# Nanobody mutations at the interface with CutA

The target is the bacterial divalent-cation tolerance protein CutA.

Target sequence: MIIIQTTVGDDKNAKELINLLLETNKIACGTFHTIQSSYKWKDEIINEPEVEVSMYTSEALLREVVDIVKQRHHYELPKITVLEPVYTLPEYDEWVNSSTT

Starting nanobody, numbered sequentially along the chain: DVQLVESGGGLVQPGGSLRLSCAASGRTSSIYNYGWFRQAPGKEREFIGAIYSNTGKTYYALSEKGRFTISRDNSKNTLYLQMNSLRPEDTAVYYCAARRGKNLEESLYEYWGQGTLVTVSS

Predicted complex (target, then binder):
């Protein structure tokens, strides 16, 4: 099991992305929460709200899910990172793999 | 310190086309993206789409996909909204907006033009 993380503009964007991936069986679970982001742009520090999205899927789907997230993303340069858990409850890992294609 | 001026609004027949312009001036070098919005009489302002100043990547609201095109002429600091296959429900005041962040949420836009009226009727 892997976790794919990105940030989007609001809850509506997060729900749309998660629902698309759930409906196509590309992820087993999606979670999101509001964050505050700070980053540099042209010698300025930008502060703005965003929503962080975590998507739980099988390792075999890494490239496909990343490509879908990139294509559907509203930002010109999205933050897309993949995390590999040190441990996942075996029954949960099995459920994720059987729920995704 | 950023000024936006829309132009090109007017009366057009259903099925017609119209191109709106938005001239940007002032401290435009810090702008991350530009957005197009509209407000029909008695309705809330509606997001149409946006263009990122660095790459020219565009994003469109789902409802406007395929009929409207956003572009930018960097040499003139001007944005365009090309509207095709216009319908009476497209009658609205059209606004351009700009901001210094990547998030496209309407409430985060910092600079707004005065708007240009588009009327679609026979």
């Amino acid at each position: 099991m892997i976790i794919i993380q990105t940030t989007v503009g609001d809850d509506k964007n997060a729900k749309e992305l998660i629902n698309l991936l759930l409906e196509t069986n590309k992820i087993a679970c999606g979670t999101f929460h509001t964050i505050q982001s700070s980053y540099k742009w042209k010698d300025e520090i930008i502060n703005e709200p965003e929503v962080e999205v975590s998507m739980y899927t099988s390792e075999a789907l890494l490239r496909e899910v990343v490509d879908i997230v990139k294509q559907r993303h509203h930002y010109e340069l999205p933050k897309i990172t993949v995390l590999e858990p040190v441990y996942t409850l075996p029954e949960y890992d099995e459920w994720v793999n059987s729920s995704t294609t | 310190d950023v000024q936006l001026v829309e132009s090109g609004g007017g009366l057009v027949q259903p099925g017609g086309s119209l191109r709106l312009s938005c001239a940007a001036s002032g401290r435009t070098s810090s702008i991350y993206n530009y957005g197009w919005f509209r407000q029909a009489p008695g309705k809330e302002r509606e997001f149409i789409g946006a263009i990122y100043s660095n790459t020219g990547k565009t994003y469109y609201a789902l409802s406007e996909k395929g009929r409207f095109t956003i572009s930018r002429d960097n040499s003139k600091n001007t944005l365009y909204l090309q509207m095709n296959s216009l319908r009476p429900e497209d009658t609205a005041v059209y606004y351009c907006a700009a901001r210094r962040g990547k998030n496209l949420e309407e409430s985060l836009y910092e600079y707004w033009g005065q708007g240009t009226l588009v009327t679609v009727s026979s």

All structures and binding effects here are computed, and none of these nanobodies has been made or assayed.

## CDR1 and CDR2 at target Trp41, His74 and Glu76

Candidate 1 carries Tyr32Ala, removing a CDR1 ring that rests against target Trp41. Predicted affinity rises, making this the running best. Ala32 still meets Trp41, and binder Ser30 gains a backbone hydrogen bond to it, although binder Tyr52 and Asn103 lose hydrogen bonds elsewhere. The rigid ring may have kept the loop from settling against the tryptophan.

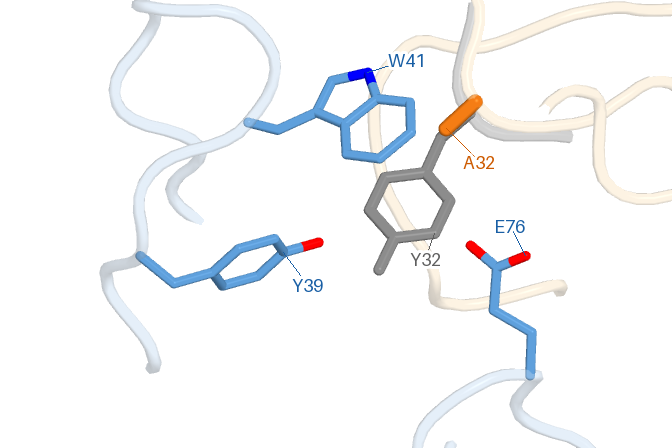
Tyr32Ala is shown with the old side chain in gray, the new one in orange, and target Tyr39, Trp41 and Glu76 in blue. Only one of the repeated predictions is pictured each time, with dashes for its possible hydrogen bonds; the text counts only contacts that most of the models share.

In candidate 2, Tyr59Thr replaces a CDR2 residue that hydrogen-bonds to target His74. Predicted binding is about the same, and the running best stands. Thr59 touches His74 without that bond, while binder framework residue Leu62 reaches target Glu16, perhaps compensating.

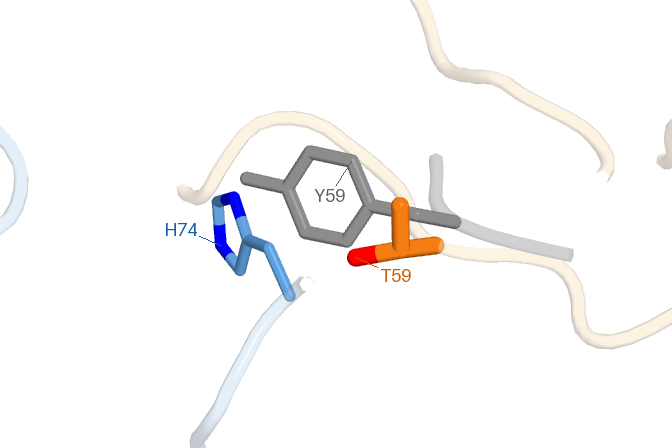
Tyr59Thr is shown beside target His74.

Candidate 3, Thr55Ser, trims a methyl group from a CDR2 residue hydrogen-bonded to target Glu76. Predicted affinity holds level, and the mutation is not kept. Serine preserves the bond, suggesting that the shared hydroxyl is sufficient.

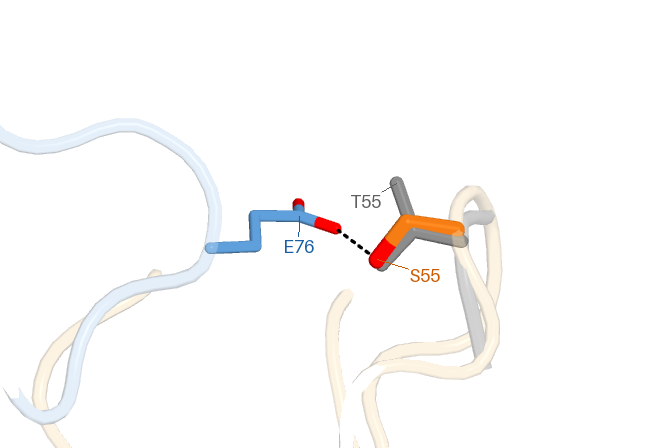
Thr55Ser is shown beside target Glu76.

## CDR3 and its neighboring loops along the target strands

Candidate 4 combines Ala32Gly, Tyr52Phe and Asn103His. Ala32 contacts target Trp41, Tyr52 lies against target Tyr75 and Glu76, and Asn103 hydrogen-bonds to the target backbone at Gly9 and Pro49. Predicted binding is far weaker, and no reliable complex emerges. Histidine may fit poorly where the small amide sat, but the mutations cannot be judged separately.

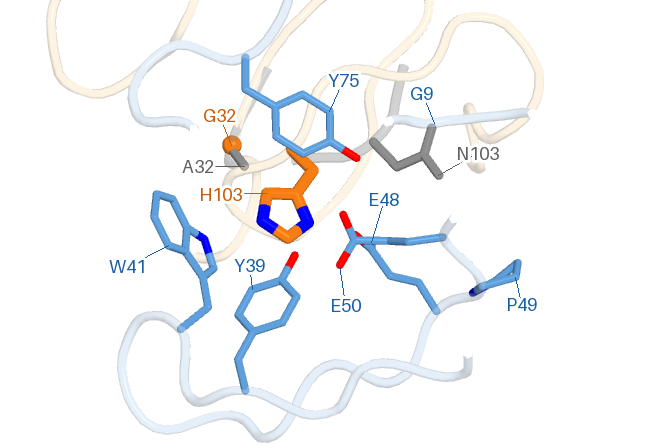
Asn103His and Ala32Gly appear with target residues including Gly9, Trp41 and Pro49.

Candidate 5 alters CDR3 with Arg100Ser, Lys102Arg and Leu104Glu. Arg100 and Lys102 form salt bridges with target Glu44 and Glu50, respectively, while Leu104 grazes target His74. Predicted affinity falls. Arg102 keeps the lysine's contacts and Glu104 hydrogen-bonds to His74, but Ser100 loses the Glu44 bridge and a backbone hydrogen bond to target Trp41, plausibly outweighing that gain.

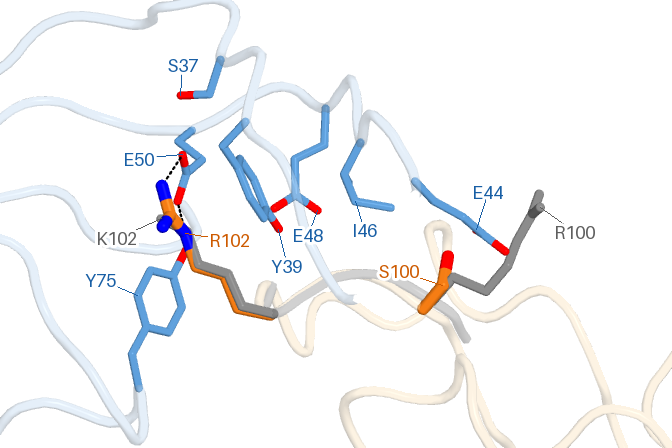
Lys102Arg and Arg100Ser appear with target residues including Tyr39, Glu44 and Glu50.

Candidate 6 brings together Ser29Asn, at the fringe of target Lys42, Tyr52Phe, against target Tyr75 and Glu76, and Arg100Tyr, at the Glu44 bridge. It is expected to be a weaker binder. Asn29 gains a backbone hydrogen bond to Lys42 and Phe52 adds contact with target His74, but Tyr100 hardly engages the target. Losing the arginine is again a likely cost.

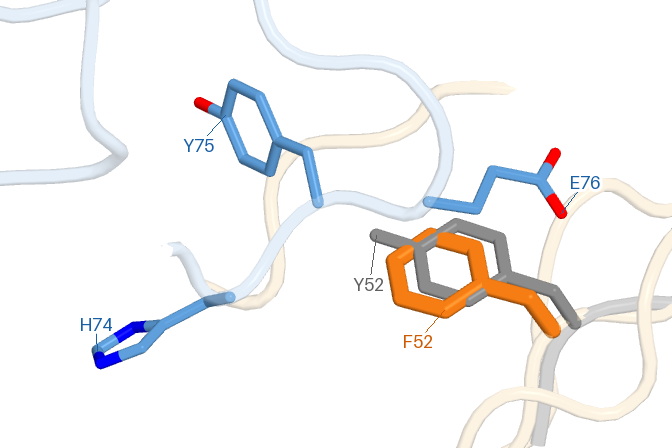
Tyr52Phe is shown with target His74, Tyr75 and Glu76.

## The target loops around Lys42 and His74

Candidate 7 adds Ser29Gly, Ser30Arg and Tyr59Thr to the running best, still candidate 1. Ser29 skims target Lys42, Ser30 bonds through its backbone to target Trp41, and Tyr59 bonds to target His74. The combination is predicted to boost binding and becomes the running best. Arg30 retains the backbone bond, lies along Lys42 and forms a salt bridge with target Glu44. Thr59 bonds to His74, and binder Leu62 meets target Glu16. The added charge pairing is a plausible cause, though it is not isolated.

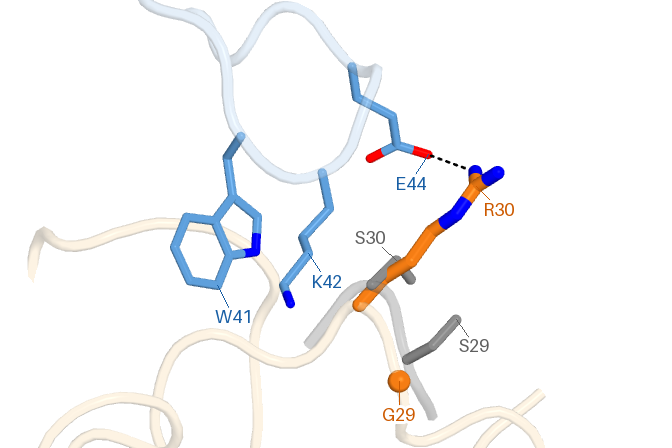
Ser30Arg and Ser29Gly are shown with target Trp41, Lys42 and Glu44.

Candidate 8, Thr59Ala, removes the hydroxyl that bonds to target His74. Predicted affinity is essentially unchanged, so threonine stays. Ala59 still touches His74, now joined by binder Leu104, suggesting that this hydrogen bond is dispensable.

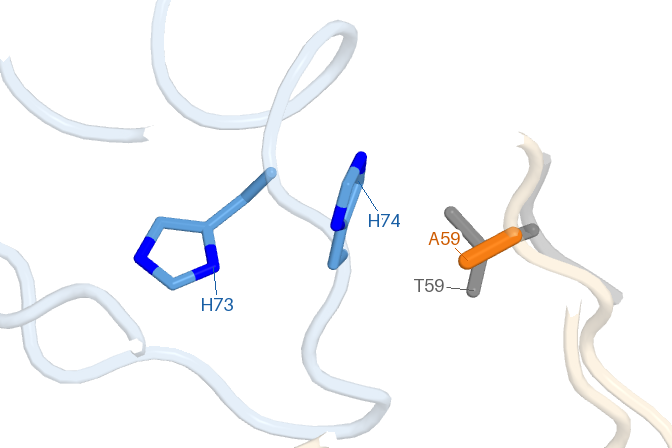
Thr59Ala is shown beside target His73 and His74.

## The surface around target Tyr39 and Trp41

Candidate 9 carries Tyr52Phe, Asn54Asp and Gly101Gln. Tyr52 contacts target Tyr75 and Glu76, Asn54 leans on target Trp41, and Gly101 lightly meets target Tyr39, Ile46 and Glu48. Predicted affinity falls sharply, leaving no dependable binding geometry. Aspartate may be repelled by the acidic surface, or glutamine may lack room.

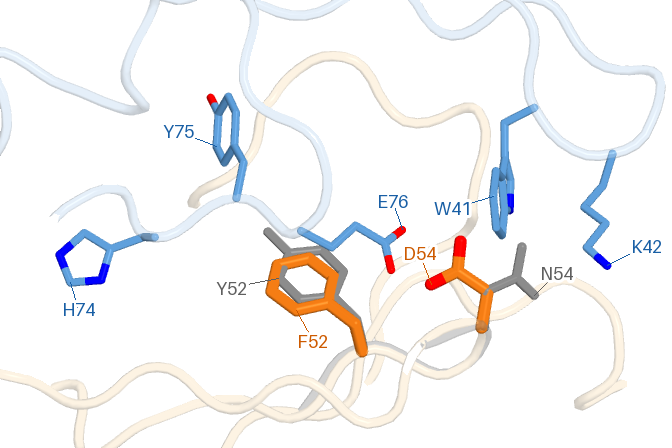
Tyr52Phe and Asn54Asp are overlaid on the earlier design's pose near target Trp41, Tyr75 and Glu76.

In candidate 10, Ile31Phe and Gly101Glu change residues at the margins of target Trp41 and Glu48, respectively, while Asn103Ile replaces the amide bonded to the target backbone. This is expected to be a much weaker binder, and its placement is uncertain. Isoleucine cannot supply the amide's hydrogen bonds, and glutamate brings like charge toward Glu48; either could contribute.

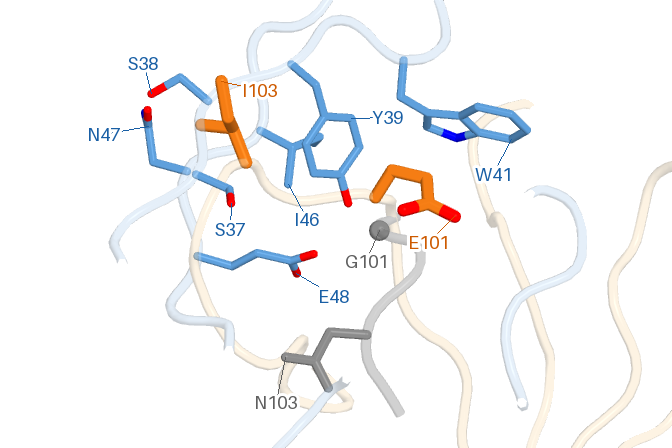
Asn103Ile and Gly101Glu are overlaid on the earlier design's pose near target Tyr39, Ile46 and Glu48.

Candidate 11 introduces Gly29Phe at the edge of target Lys42, Ala32Arg against target Trp41, and Thr59Tyr at the bond to target His74. Predicted binding is comparable, so candidate 7 remains the running best. Phe29 gains a backbone bond to Lys42, and Arg32 keeps the Trp41 contact while bridging to target Glu76. Binder Arg30 and Leu62 lose packing, which may offset these gains.

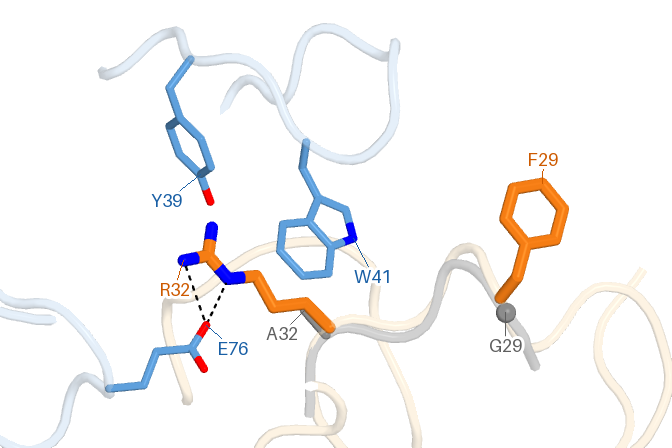
Ala32Arg and Gly29Phe are shown with target Tyr39, Trp41 and Glu76.

Candidate 12 combines Ile31Met, Lys102Arg and Glu105Gln. Ile31 brushes target Trp41, Lys102 lies against target Tyr39 and Tyr75 while bridging to Glu50, and Glu105 sits near the like charge of target Asp10. Predicted binding is stronger, and this becomes the running best. Met31 and Arg102 reproduce their predecessors' contacts, while neutral Gln105 only grazes Asp10. Relief of repulsion is a reasonable explanation, although the other mutations may contribute.

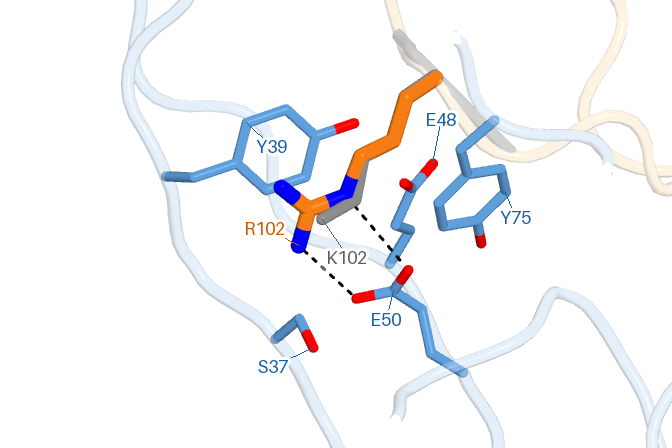
Lys102Arg appears with target residues including Tyr39, Glu50 and Tyr75.

## The target glutamates and adjacent aromatic residues

Candidate 13 carries Gly29Asn, Arg99Met and Arg102Tyr. Gly29 scarcely meets target Lys42, whereas the arginines pair with target Glu48 and Glu50. The set is predicted to diminish binding greatly, and no credible complex is found. Stripping positive charge from CDR3 probably undermines its match to these glutamates.

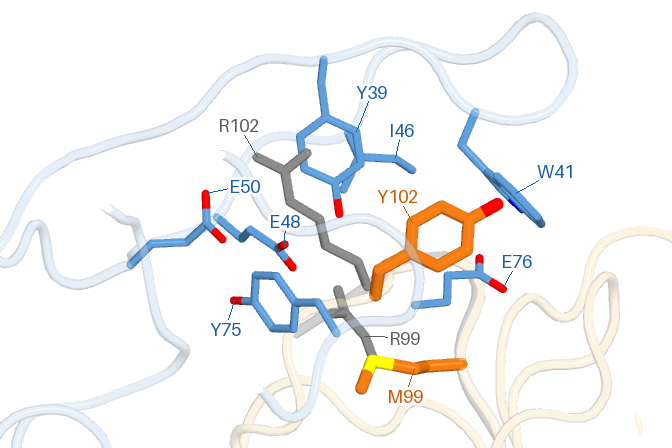
Arg102Tyr and Arg99Met are overlaid on the earlier design's pose near target Tyr39, Glu48 and Glu50.

Candidate 14 applies Tyr52Phe, Thr55Ser and Lys57Arg to CDR2 residues that all contact target Glu76; Lys57 also hydrogen-bonds to the target backbone at His73 and Tyr75. Predicted affinity falls. Phe52 keeps its packing and Ser55 still bonds to Glu76, but Arg57 loses the backbone bonds. Its broad guanidinium group may not fit where lysine's compact amine does.

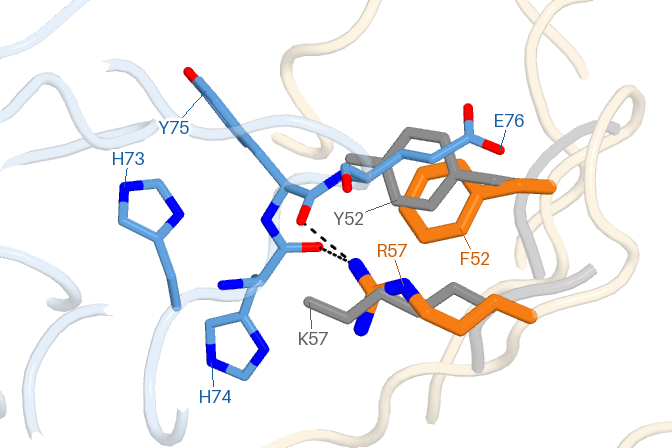
Lys57Arg and Tyr52Phe are shown with target His73, His74, Tyr75 and Glu76.

Candidate 15 joins Asn54Gly, at target Trp41, with the reversions Thr59Tyr, at target His74, and Arg102Lys, at target Glu50. A weaker binder is expected. The reverted residues keep their contacts, but Gly54 no longer reaches Trp41 and binder Leu62 leaves target Glu16. Reduced packing may account for the decline.

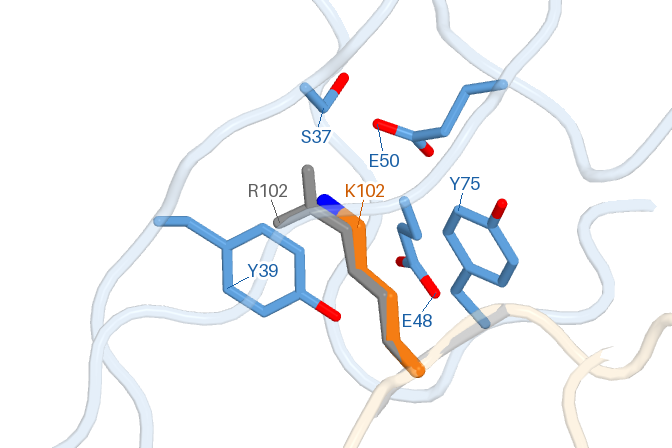
Arg102Lys appears with target residues including Tyr39, Glu50 and Tyr75.

Candidate 16, Arg99Glu, reverses the charge of the residue paired with target Glu48. Predicted binding is weaker. Glu99 now faces a like charge, and binder Arg100 loses its backbone bond to target Trp41. This lone mutation supports the inference that charge complementarity matters here.

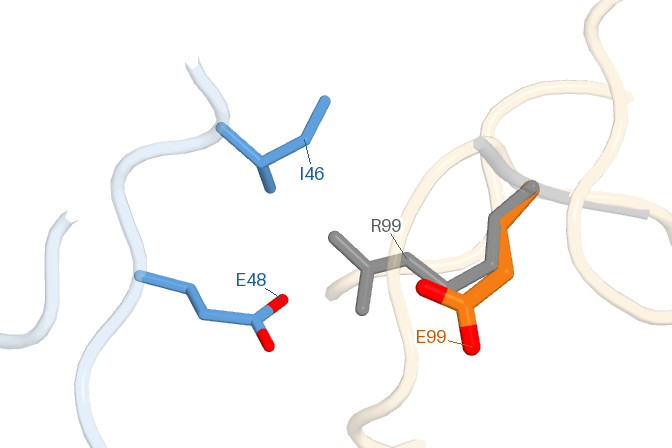
Arg99Glu is shown beside target Ile46 and Glu48.

Candidate 17, Ala32Asp, puts a carboxylate where a methyl group touches target Trp41. The mutation is predicted to diminish binding. Asp32 hydrogen-bonds to Trp41 and bridges to target Lys42, yet binder Arg30, Asn54 and Arg100 all lose interactions with Trp41. The new polar contacts appear to come at the expense of the surrounding fit.

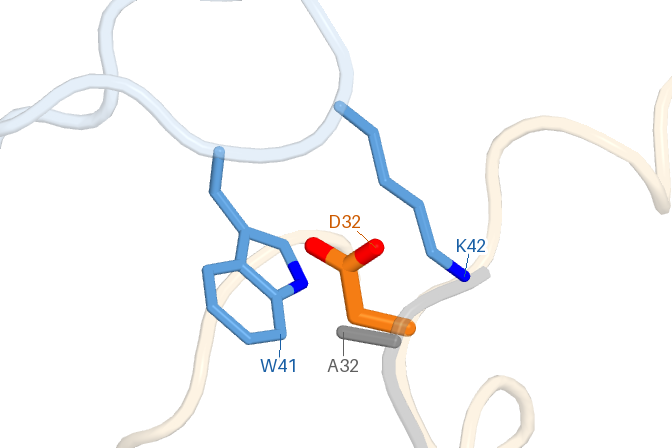
Ala32Asp is shown beside target Trp41 and Lys42.

Candidate 18 combines Tyr52Arg and Thr55Asp, both at target Glu76, with Arg102Leu, at the bridge to target Glu50. Predicted affinity falls steeply, and the nanobody cannot be placed reliably. Leucine cannot form the bridge and aspartate may repel Glu76, but the individual effects are unresolved.

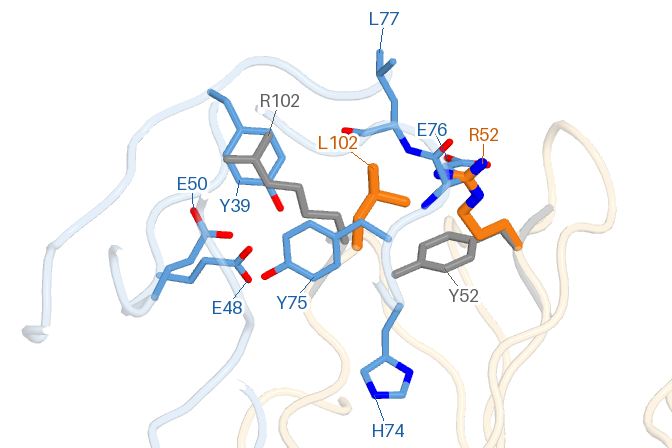
Arg102Leu and Tyr52Arg are overlaid on the earlier design's pose near target Glu50, Tyr75 and Glu76.

Candidate 19 carries Met31Ile, Thr55Ser and Thr59Tyr. Met31 skims target Trp41, while the threonines hydrogen-bond to target Glu76 and His74, respectively. Predicted binding is weaker. Those bonds persist, binder Leu62 loses target Glu16, and binder Gln105 gains contact with target Asp10. These small shifts do not clearly explain the result.

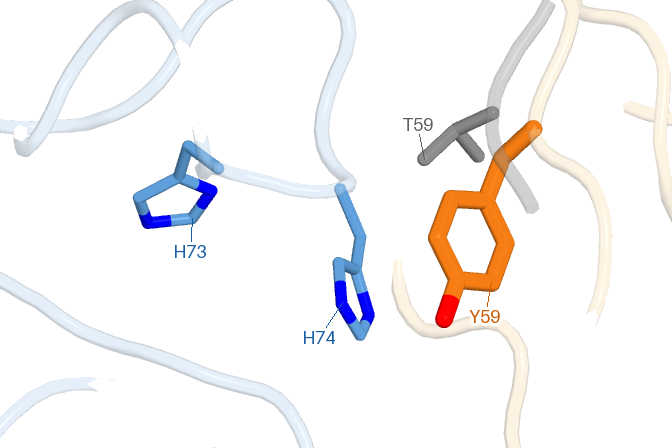
Thr59Tyr is shown beside target His73 and His74.

## The interface as a whole

The overall best is candidate 12, carrying Ser29Gly, Ser30Arg, Ile31Met, Tyr32Ala, Tyr59Thr, Lys102Arg and Glu105Gln. Its predicted binding is far stronger than that of the starting nanobody, and its interface is modelled with moderate confidence.

Final sequence: DVQLVESGGGLVQPGGSLRLSCAASGRTGRMANYGWFRQAPGKEREFIGAIYSNTGKTTYALSEKGRFTISRDNSKNTLYLQMNSLRPEDTAVYYCAARRGRNLQESLYEYWGQGTLVTVSS

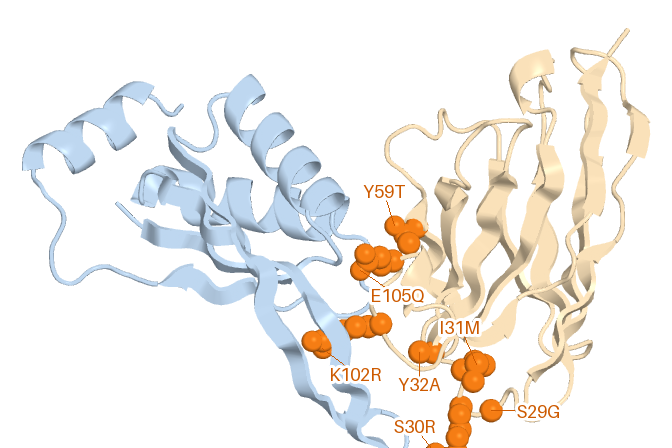
The final complex shows the target in pale blue and the binder in pale orange, with side chains that differ from the start as orange spheres.

The predictions favor positive side chains facing CutA's glutamates: binder Arg30 and Arg100 at Glu44, Arg99 at Glu48, and arginine or lysine at position 102 against Glu50. Around target Trp41, they favor binder Ala32 and Asn54, with the backbone bonds from positions 30 and 100 intact. They also favor keeping binder Lys57 and Asn103 for bonding to the target backbone, Tyr52 for packing, a hydroxyl at 55, glycine at 101 and a neutral residue at 105, although much of this evidence comes from combined mutations. Binder position 59 is comparatively tolerant.

They disfavor removing the CDR3 salt bridges, placing acids beside target carboxylates, and adding polar contacts that disturb the fit around target Trp41.